The target is an ABM domain-containing protein from Microvirga, and the sequence used here may be just one domain of it. The binding site is a mostly helical surface, where nonpolar side chains lie among polar and positively charged ones.

Target sequence: MYAVIRKFNKMRSVDEVARRAEAGLVPILRQSPGFRGYYVINGGNDVGVSINLFDTQDAAQEAHRRAMAWIKDNLSDFYEGQPEVTTGEVIVSVPAQGAMAA

Starting design, a 66-residue minibinder: SKSMAELIMEIVQEDVEKMSKEKAMQYLKDNLINAFELLREMPERAEEIKELIAFIKEKMKEVAAR

In silico complex, binder last:
């Protein structure tokens, strides 16, 4: 499993950004090969963080490319600069409440 | 600007063109399941999601004919 973490250090109205992403970006990510999960964190102080989880590095990188295109086209009024992007293989994954069925 | 459904249709078109028949068919089946889930979750956007469903079904016919 591979993660892409995007941190926006100057993002206003993070809750509204999250609502827009849930309505417009999440459907695109769910349709993408290897999709495992998506999280948005309100970091406070105009910090927004997203976590994207995919089966493989290639799937995660392609989804990241599509996500950034969508963000640029739909959220450009909400942030300044480029996100700090951290990517890597998930080497520890512990689901809550024991084993997950699927 | 393009709707959610229009963007997904463009992505599906691009991906199917790069896949073998067998991979493309499985991809389209998975996308069809997800589109029906979207329809249930977002009834206020049902018109555009039904267009997406019709697009996926038409792509399945095209891939089946390869």
């Amino acid at each position: 499993m591979y993660a892409v973490i995007r941190k926006f250090n100057k993002m206003r109205s993070v809750d509204e950004v999250a609502r827009r992403a849930e309505a417009g970006l999440v459907p695109i990510l769910r349709q993408s090969p290897g999709f495992r999960g998506y999280y948005v964190i309100n970091g406070g102080n105009d910090v927004g963080v997203s976590i994207n989880l995919f089966d493989t590095q290639d799937a995660a990188q392609e989804a990241h490319r599509r996500a950034m295109a969508w963000i640029k086209d739909n959220l450009s009024d909400f942030y300044e600069g480029q996100p700090e992007v951290t990517t890597g293989e998930v080497i520890v994954s512990v689901p809550a409440q024991g084993a997950m069925a699927a | 600007s393009k709707s959610m459904a229009e963007l997904i249709m463009e992505i599906v078109q691009e991906d199917v063109e790069k896949m073998s028949k067998e991979k493309a068919m499985q991809y389209l089946k998975d996308n069809l399941i997800n589109a029906f889930e979207l329809l249930r979750e977002m009834p206020e956007r049902a018109e555009e999601i039904k267009e997406l469903i019709a697009f996926i079904k038409e792509k399945m016919k095209e891939v089946a004919a390869r």

The binder's first helix initially lies against target Pro27, Ile28, Gln31 and Arg66. Its second helix and the following loop reach target Ala23, Pro27, Arg30, Gln31 and Pro33. All structures and binding outcomes here are computational estimates, and none has been measured.

Each mutant is built on, and compared with, the best design so far: the incumbent. Substitutions are always in the binder.

## Mutant 1: positions 7 and 11

In the first helix, Leu7 rests against target Ile28, and Ile11 against target Arg66. What do Leu7→Tyr and Ile11→Met do together?

Prediction: The modelled interface improves greatly, and this becomes the incumbent. Tyr7 keeps target Ile28, adds Trp70 and hydrogen-bonds to Asp73 and Asn74. Met11 spans target Gln31, Ser32 and Arg66. Binder Glu14 also gains salt bridges to target Arg65 and Arg66, though it sits near the like-charged Glu62. Longer reach probably helps, but neither substitution can claim the credit alone.

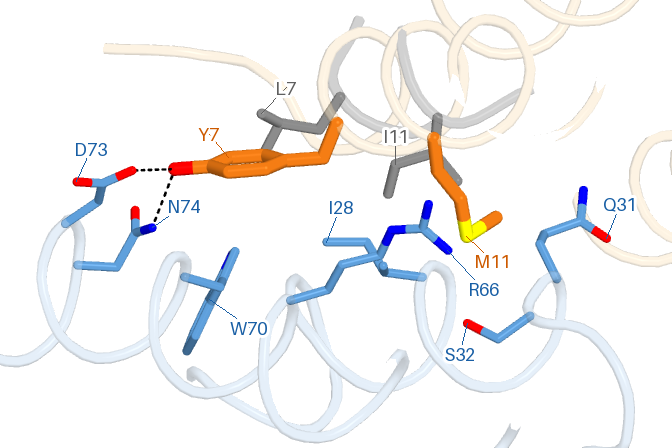
Leu7→Tyr and Ile11→Met near target Ile28, Arg66 and Trp70, with old side chains gray, new ones orange and target residues blue. The close-ups each come from a single predicted structure, whose polar contacts are dashed; the text follows the consensus of the predictions, so the two can differ.

## Mutant 2: positions 27 and 31

On the second helix, Tyr27 contacts target Pro33, while Asn31 lies against target Gln31 and hydrogen-bonds to its backbone. How do Tyr27→Met and Asn31→Arg fare?

Prediction: The mutant comes out behind. Arg31 keeps the backbone bond and reaches target Pro33, but Met27 finds no consistent partner, and binder Asn34 loses hold of target Gln31. An aromatic ring may suit the proline better than a flexible chain.

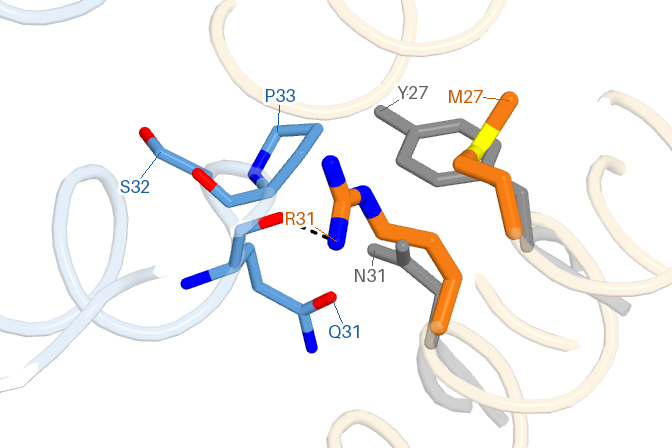
Tyr27→Met and Asn31→Arg beside target Gln31, Ser32 and Pro33.

## Mutant 3: positions 8 and 38

Ile8, in the first helix, touches target Pro27, Ile28 and Gln31. Leu38, in the second, also meets that proline. What follows from Ile8→Leu and Leu38→Ile?

Prediction: The pair underperforms badly in silico. Leu8 loses target Pro27, Ile38 only grazes it, and binder Asn34 drops its bond to target Gln31. These residues are isomers, so branching, and hence fit around the proline, probably matters.

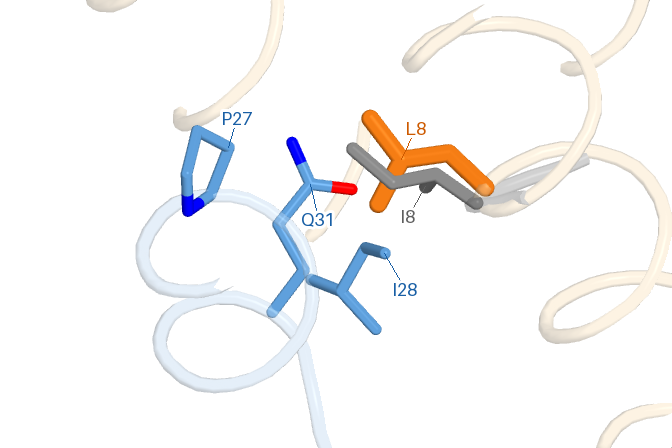
Ile8→Leu with target Pro27, Ile28 and Gln31.

## Mutant 4: positions 15 and 52

Asp15, in the first helix, forms a salt bridge with target Arg66. Leu52, in the third, brushes target Gln31. What happens with Asp15→Pro and Leu52→Met?

Prediction: The mutant falls far behind, with no reliable binding arrangement to inspect. Proline lacks the backbone NH that a helix uses for hydrogen bonding, making it the likelier cause.

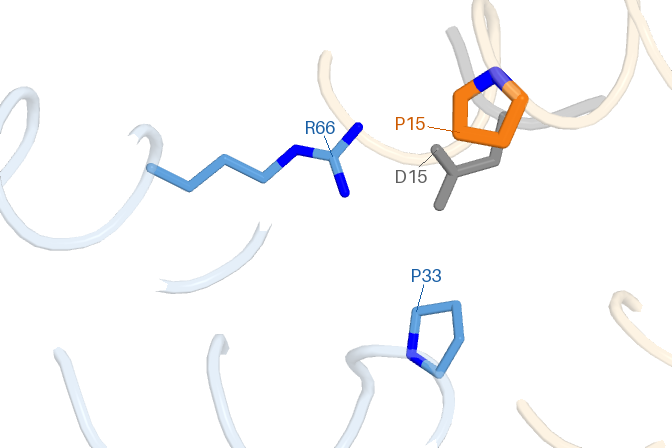
Asp15→Pro overlaid on the incumbent's pose, near target Pro33 and Arg66.

## Mutant 5: positions 7 and 27

Tyr7 contacts target Ile28, Trp70, Asp73 and Asn74, and Tyr27 meets target Pro33. Where do Tyr7→Pro and Tyr27→Leu lead?

Prediction: The modelled interface deteriorates sharply, and the binder's placement becomes uncertain. Both aromatic rings are gone, and proline may also distort the first helix.

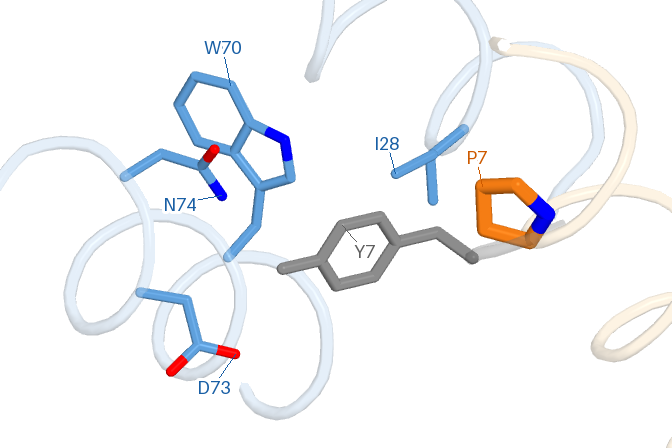
Tyr7→Pro with target Ile28, Trp70, Asp73 and Asn74.

## Mutant 6: positions 4 and 11

Near the start of the first helix, Met4 leans on target Pro27. Met11 touches target Gln31, Ser32 and Arg66. What is the effect of Met4→Asp and Met11→Leu?

Prediction: This mutant trails by a wide margin and has no dependable pose. Aspartate puts a charge beside a nonpolar ring, and leucine has less reach than methionine. Either could contribute.

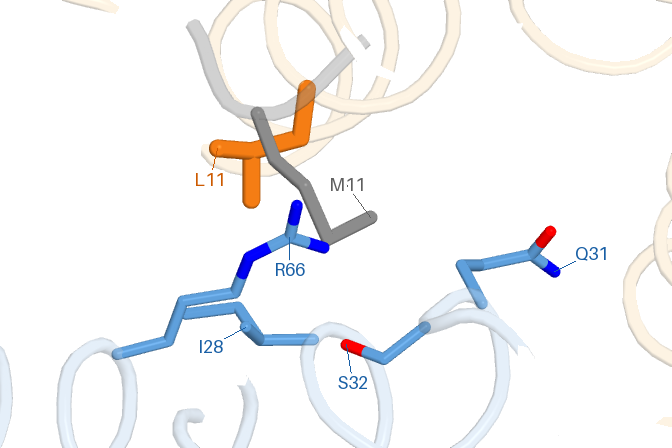
Met11→Leu among target Ile28, Gln31, Ser32 and Arg66.

## Mutant 7: positions 7 and 11

Tyr7 hydrogen-bonds to target Asp73 and Asn74, while Met11 stretches between target Gln31 and Arg66. How do Tyr7→Glu and Met11→Phe compare?

Prediction: The two designs come out about level, and the incumbent stays. Glu7 retains only target Ile28, and Phe11 contacts Ile28 and Arg66. Binder Met19 picks up target Pro33, and binder Tyr27 bonds to the backbone of target Gln31, although binder Asn34 loses its bond to that residue. The gains may offset the loss of Tyr7's contacts.

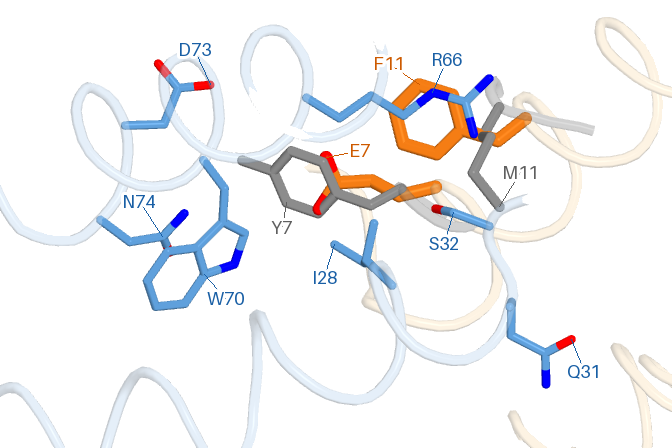
Tyr7→Glu and Met11→Phe with target Ile28, Arg66, Trp70, Asp73 and Asn74.

## Mutant 8: position 38

Leu38 sits against target Pro27. What does Leu38→Arg do on its own?

Prediction: It underperforms in silico. Arg38 merely skims target Pro27 and Gln31, and binder Asn34 loses its bond to the backbone of target Arg30. A long, charged side chain probably covers the proline less well than leucine does.

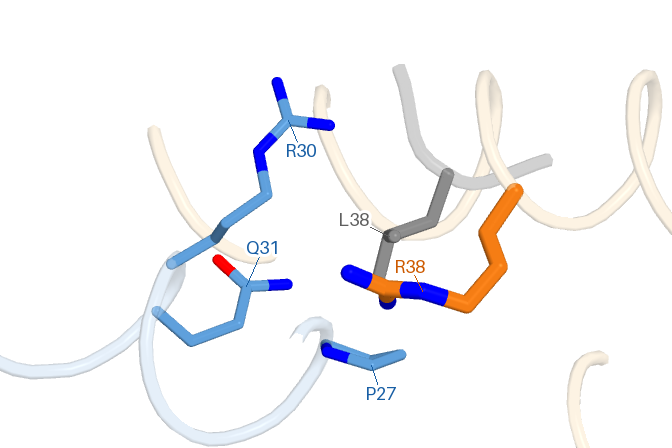
Leu38→Arg near target Pro27, Arg30 and Gln31.

## Mutant 9: positions 7 and 31

Tyr7 reaches from target Ile28 to Asn74, and binder Asn31 bonds to the backbone of target Gln31. What comes of Tyr7→Glu with Asn31→Val?

Prediction: The mutant lands far behind, without a trustworthy pose. Glu7 was tolerated alongside Phe11, so suspicion falls on Val31, whose side chain cannot hydrogen-bond, or on Glu7 lacking that partner.

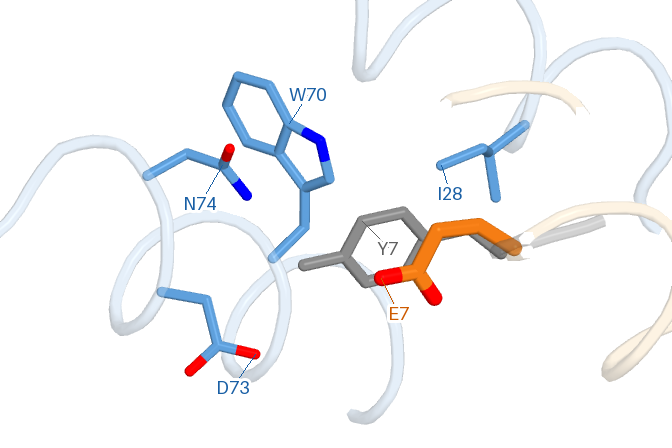
Tyr7→Glu beside target Ile28, Trp70, Asp73 and Asn74.

## Mutant 10: positions 4 and 7

Met4 touches target Pro27, and Tyr7 lies against target Ile28 and Trp70. How does the binder respond to Met4→Leu and Tyr7→Ala?

Prediction: The modelled interface deteriorates severely, leaving no well-defined pose. Alanine is probably too small to reach the tyrosine's partners, though Leu4 may share responsibility.

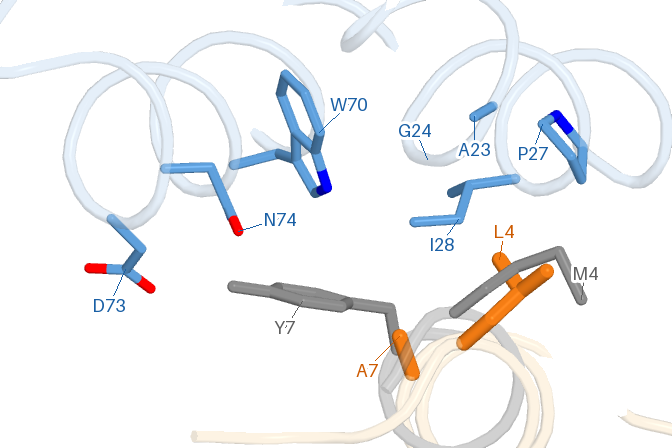
Met4→Leu and Tyr7→Ala with target Pro27, Ile28 and Trp70.

## Mutant 11: positions 14 and 37

Glu14, in the first helix, pairs with target Arg65 and Arg66 close to Glu62. Glu37, in the second, only brushes target Arg30 in this incumbent. What about Glu14→Tyr and Glu37→Asp?

Prediction: The incumbent stays ahead. Tyr14 makes only glancing contact with target Arg66, and Asp37 remains marginal at target Arg30. Losing the salt bridges seems to cost more than removing a like-charge encounter saves.

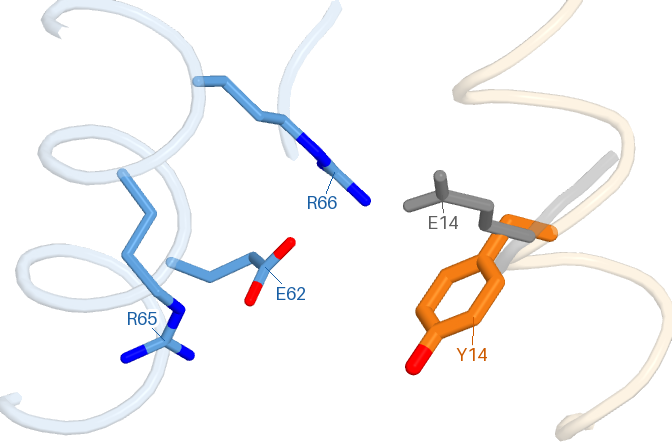
Glu14→Tyr with target Glu62, Arg65 and Arg66.

## Mutant 12: position 15

Asp15 makes a salt bridge to target Arg66. What happens with Asp15→Val alone?

Prediction: The mutant outperforms the incumbent in silico and replaces it. Val15 nestles against target Pro33, while binder Tyr27 and Asn31 gain hydrogen bonds to target Gln31. Nonpolar contact apparently serves better here than the charge pair, perhaps because binder Glu14 already engages Arg66.

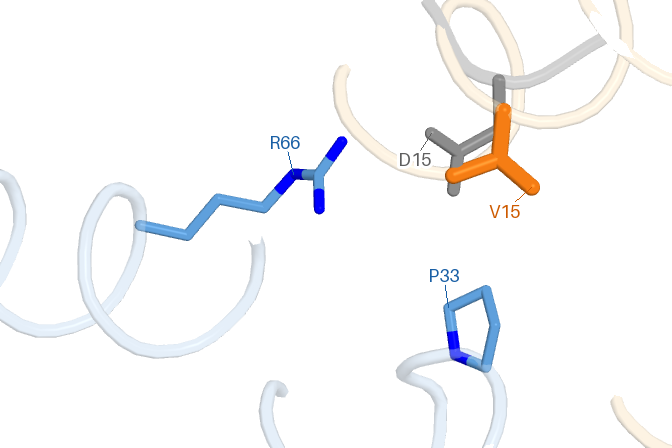
Asp15→Val with target Pro33 and Arg66.

## Mutant 13: positions 8 and 11

Ile8 contacts target Pro27, Ile28 and Gln31, and Met11 now touches target Ile28 as well as Gln31, Ser32 and Arg66. What do Ile8→Tyr and Met11→Gln bring?

Prediction: The mutant comes out far behind, and its position on the target is unresolved. Tyrosine may crowd the space isoleucine fills, while glutamine brings a polar amide into a partly nonpolar patch.

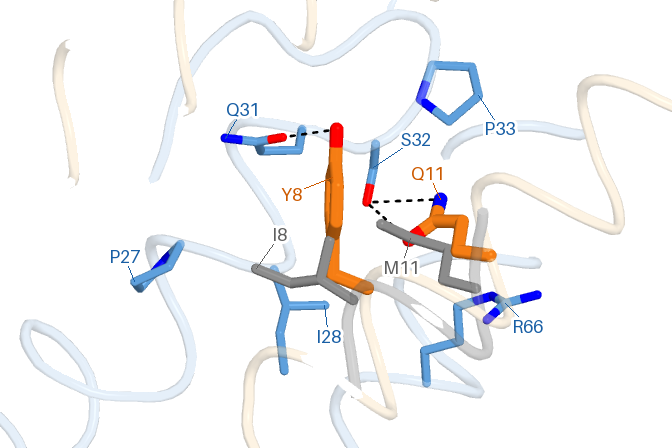
Ile8→Tyr and Met11→Gln around target Pro27, Ile28, Gln31 and Arg66.

## Mutant 14: positions 34 and 35

In the second helix, Asn34 contacts and hydrogen-bonds to target Gln31, which Ala35 only grazes. How do Asn34→Gln and Ala35→Ser perform?

Prediction: The modelled interface improves, giving a new incumbent. Gln34 stays against target Gln31 and bonds to the backbone of Arg30, while Ser35's hydroxyl can take over the bond to Gln31. Binder Glu14 also no longer sits close to target Glu62. The pair plausibly extends the polar network, though their separate effects are unknown.

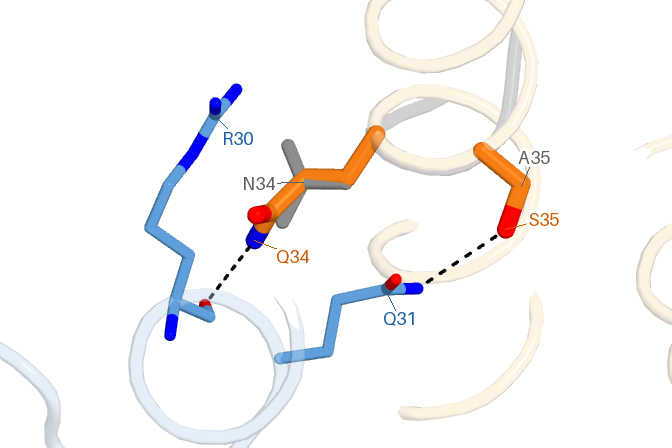
Asn34→Gln and Ala35→Ser beside target Arg30 and Gln31.

## Mutant 15: positions 14 and 45

Glu14 pairs with target Arg65 and Arg66, and Arg45, in the loop, bonds to the backbone of target Ala23. What results from Glu14→Arg and Arg45→Asn?

Prediction: This combination underperforms in silico. Neither new residue keeps a stable contact, and binder Met11 loses target Ile28. Placing a positive charge opposite arginines is a likely cause.

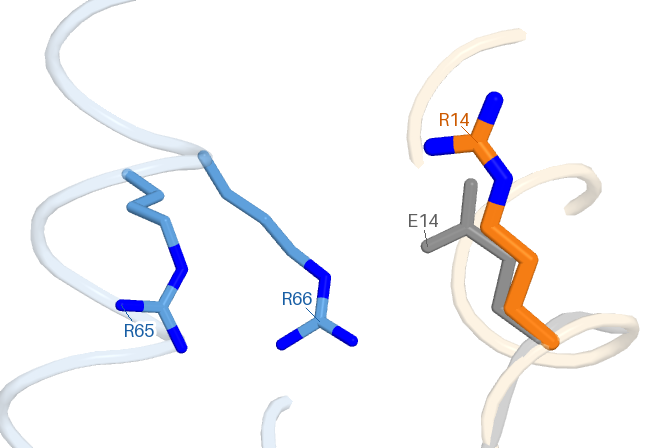
Glu14→Arg with target Arg65 and Arg66.

## Mutant 16: positions 11 and 31

Met11 touches target Ile28, Gln31, Ser32 and Arg66. Binder Asn31 rests against target Gln31 and hydrogen-bonds to it. How do Met11→Phe and Asn31→Gln turn out?

Prediction: The modelled interface deteriorates greatly. Phe11 keeps target Ile28 and Arg66, adding a backbone bond to the latter, and the new glutamine still bonds to target Gln31. But binder Ile8 loses target Pro27, Val15 loses target Pro33, and Tyr27 loses its hydrogen bond. The larger pair may shift the binder, though Phe11 was tolerated in mutant 7.

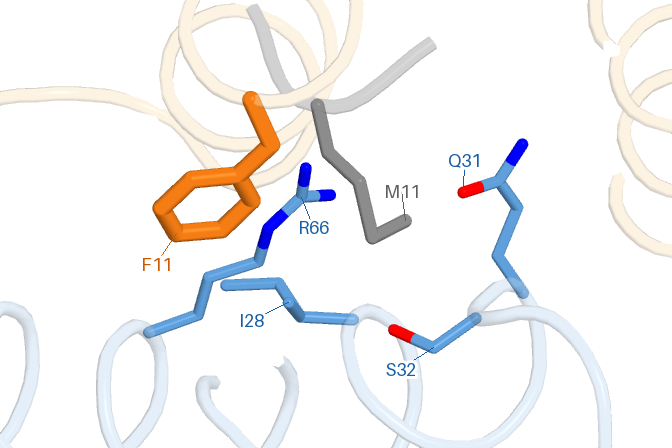
Met11→Phe among target Ile28, Gln31, Ser32 and Arg66.

## Mutant 17: positions 35 and 45

Ser35 hydrogen-bonds to target Gln31, and Arg45 to the backbone of target Ala23. What do Ser35→Lys and Arg45→Lys change?

Prediction: The mutant finishes far behind. Lys35 still bonds to target Gln31, but binder Asn31's backbone no longer does, and Lys45 only skims target Ala23. Lysine may be too bulky at 35, although the contacts do not fully explain so large a drop.

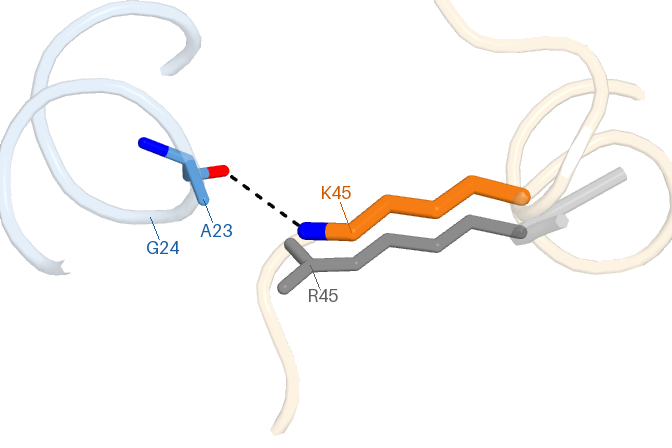
Arg45→Lys near target Ala23 and Gly24.

## Mutant 18: position 4

Met4 lies against target Pro27. What is the effect of Met4→Trp alone?

Prediction: It underperforms heavily in silico. Trp4 touches both target Gly24 and Pro27, yet binder Gln34 loses its bond to the backbone of target Arg30. The rigid ring may nudge the binder out of position, so extra contact need not mean better fit.

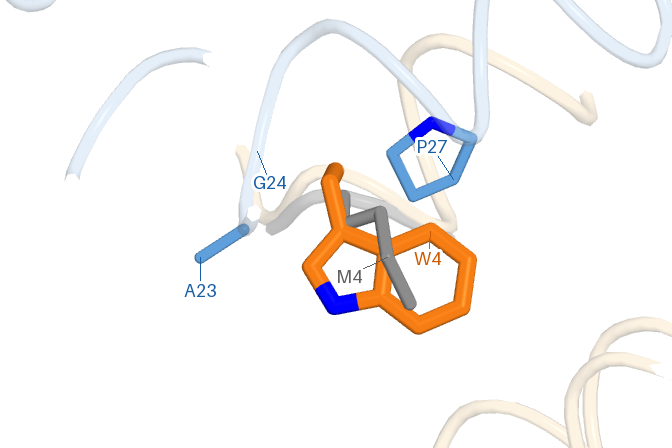
Met4→Trp with target Ala23, Gly24 and Pro27.

## Mutant 19: positions 27 and 45

Tyr27 contacts target Pro33 and bonds to the backbone of target Gln31, while Arg45 bonds to the backbone of target Ala23. How do Tyr27→Phe and Arg45→Leu fare?

Prediction: The result is roughly a tie, and the incumbent remains. Phe27 keeps target Pro33, Leu45 has no lasting contact, and binder Asn31 gains a bond to the backbone of target Gln31. The ring at 27 seems to matter more than its hydroxyl, and Arg45's bond looks dispensable here.

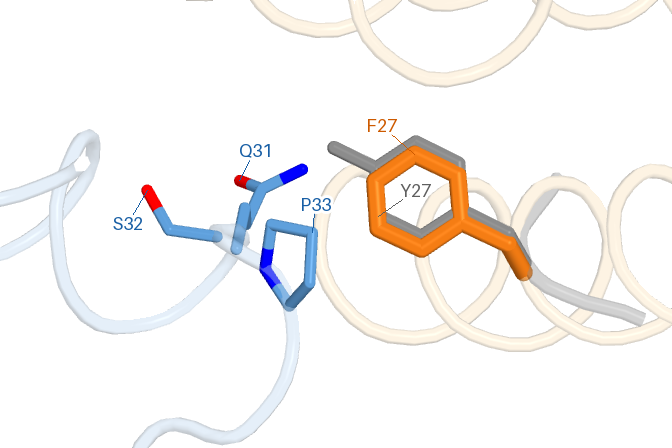
Tyr27→Phe beside target Gln31, Ser32 and Pro33.

## What this target wants

The best design overall is mutant 14, which carries Leu7→Tyr, Ile11→Met, Asp15→Val, Asn34→Gln and Ala35→Ser. It comes out far ahead of the start in the prediction, with a confidently modelled interface.

Final sequence: SKSMAEYIMEMVQEVVEKMSKEKAMQYLKDNLIQSFELLREMPERAEEIKELIAFIKEKMKEVAAR

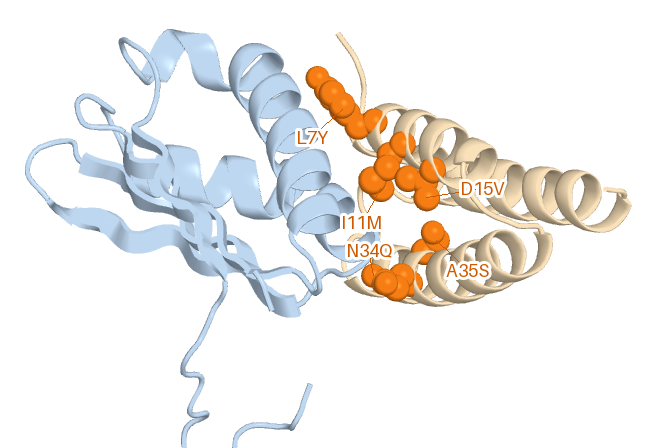
The whole final complex, with the target pale blue, the binder pale orange and side chains that differ from the start as orange spheres.

The predictions favor closely fitted nonpolar side chains around target Pro27 and Ile28, supplied by binder Met4, Ile8 and Leu38. Binder Tyr7 extends the interface to target Trp70, Asp73 and Asn74, and flexible Met11 spans target Ile28 to Arg66, though the Glu7 and Phe11 pairing does about as well. At target Pro33, they favor valine at binder position 15 and an aromatic ring at 27.

Target Gln31 is the polar hub, served by the amides of binder Asn31 and Gln34 and the small hydroxyl of Ser35. The target's arginines suit acids, with binder Glu14 facing Arg65 and Arg66, and binder Glu37 and Glu41 facing Arg30.

The predictions argue against tryptophan at binder position 4 and arginine at 38. On the weaker evidence of paired substitutions, they also disfavor proline in the first helix, reshaping Ile8, removing the negative charge at 14, and larger side chains at 31 or a lysine at 35.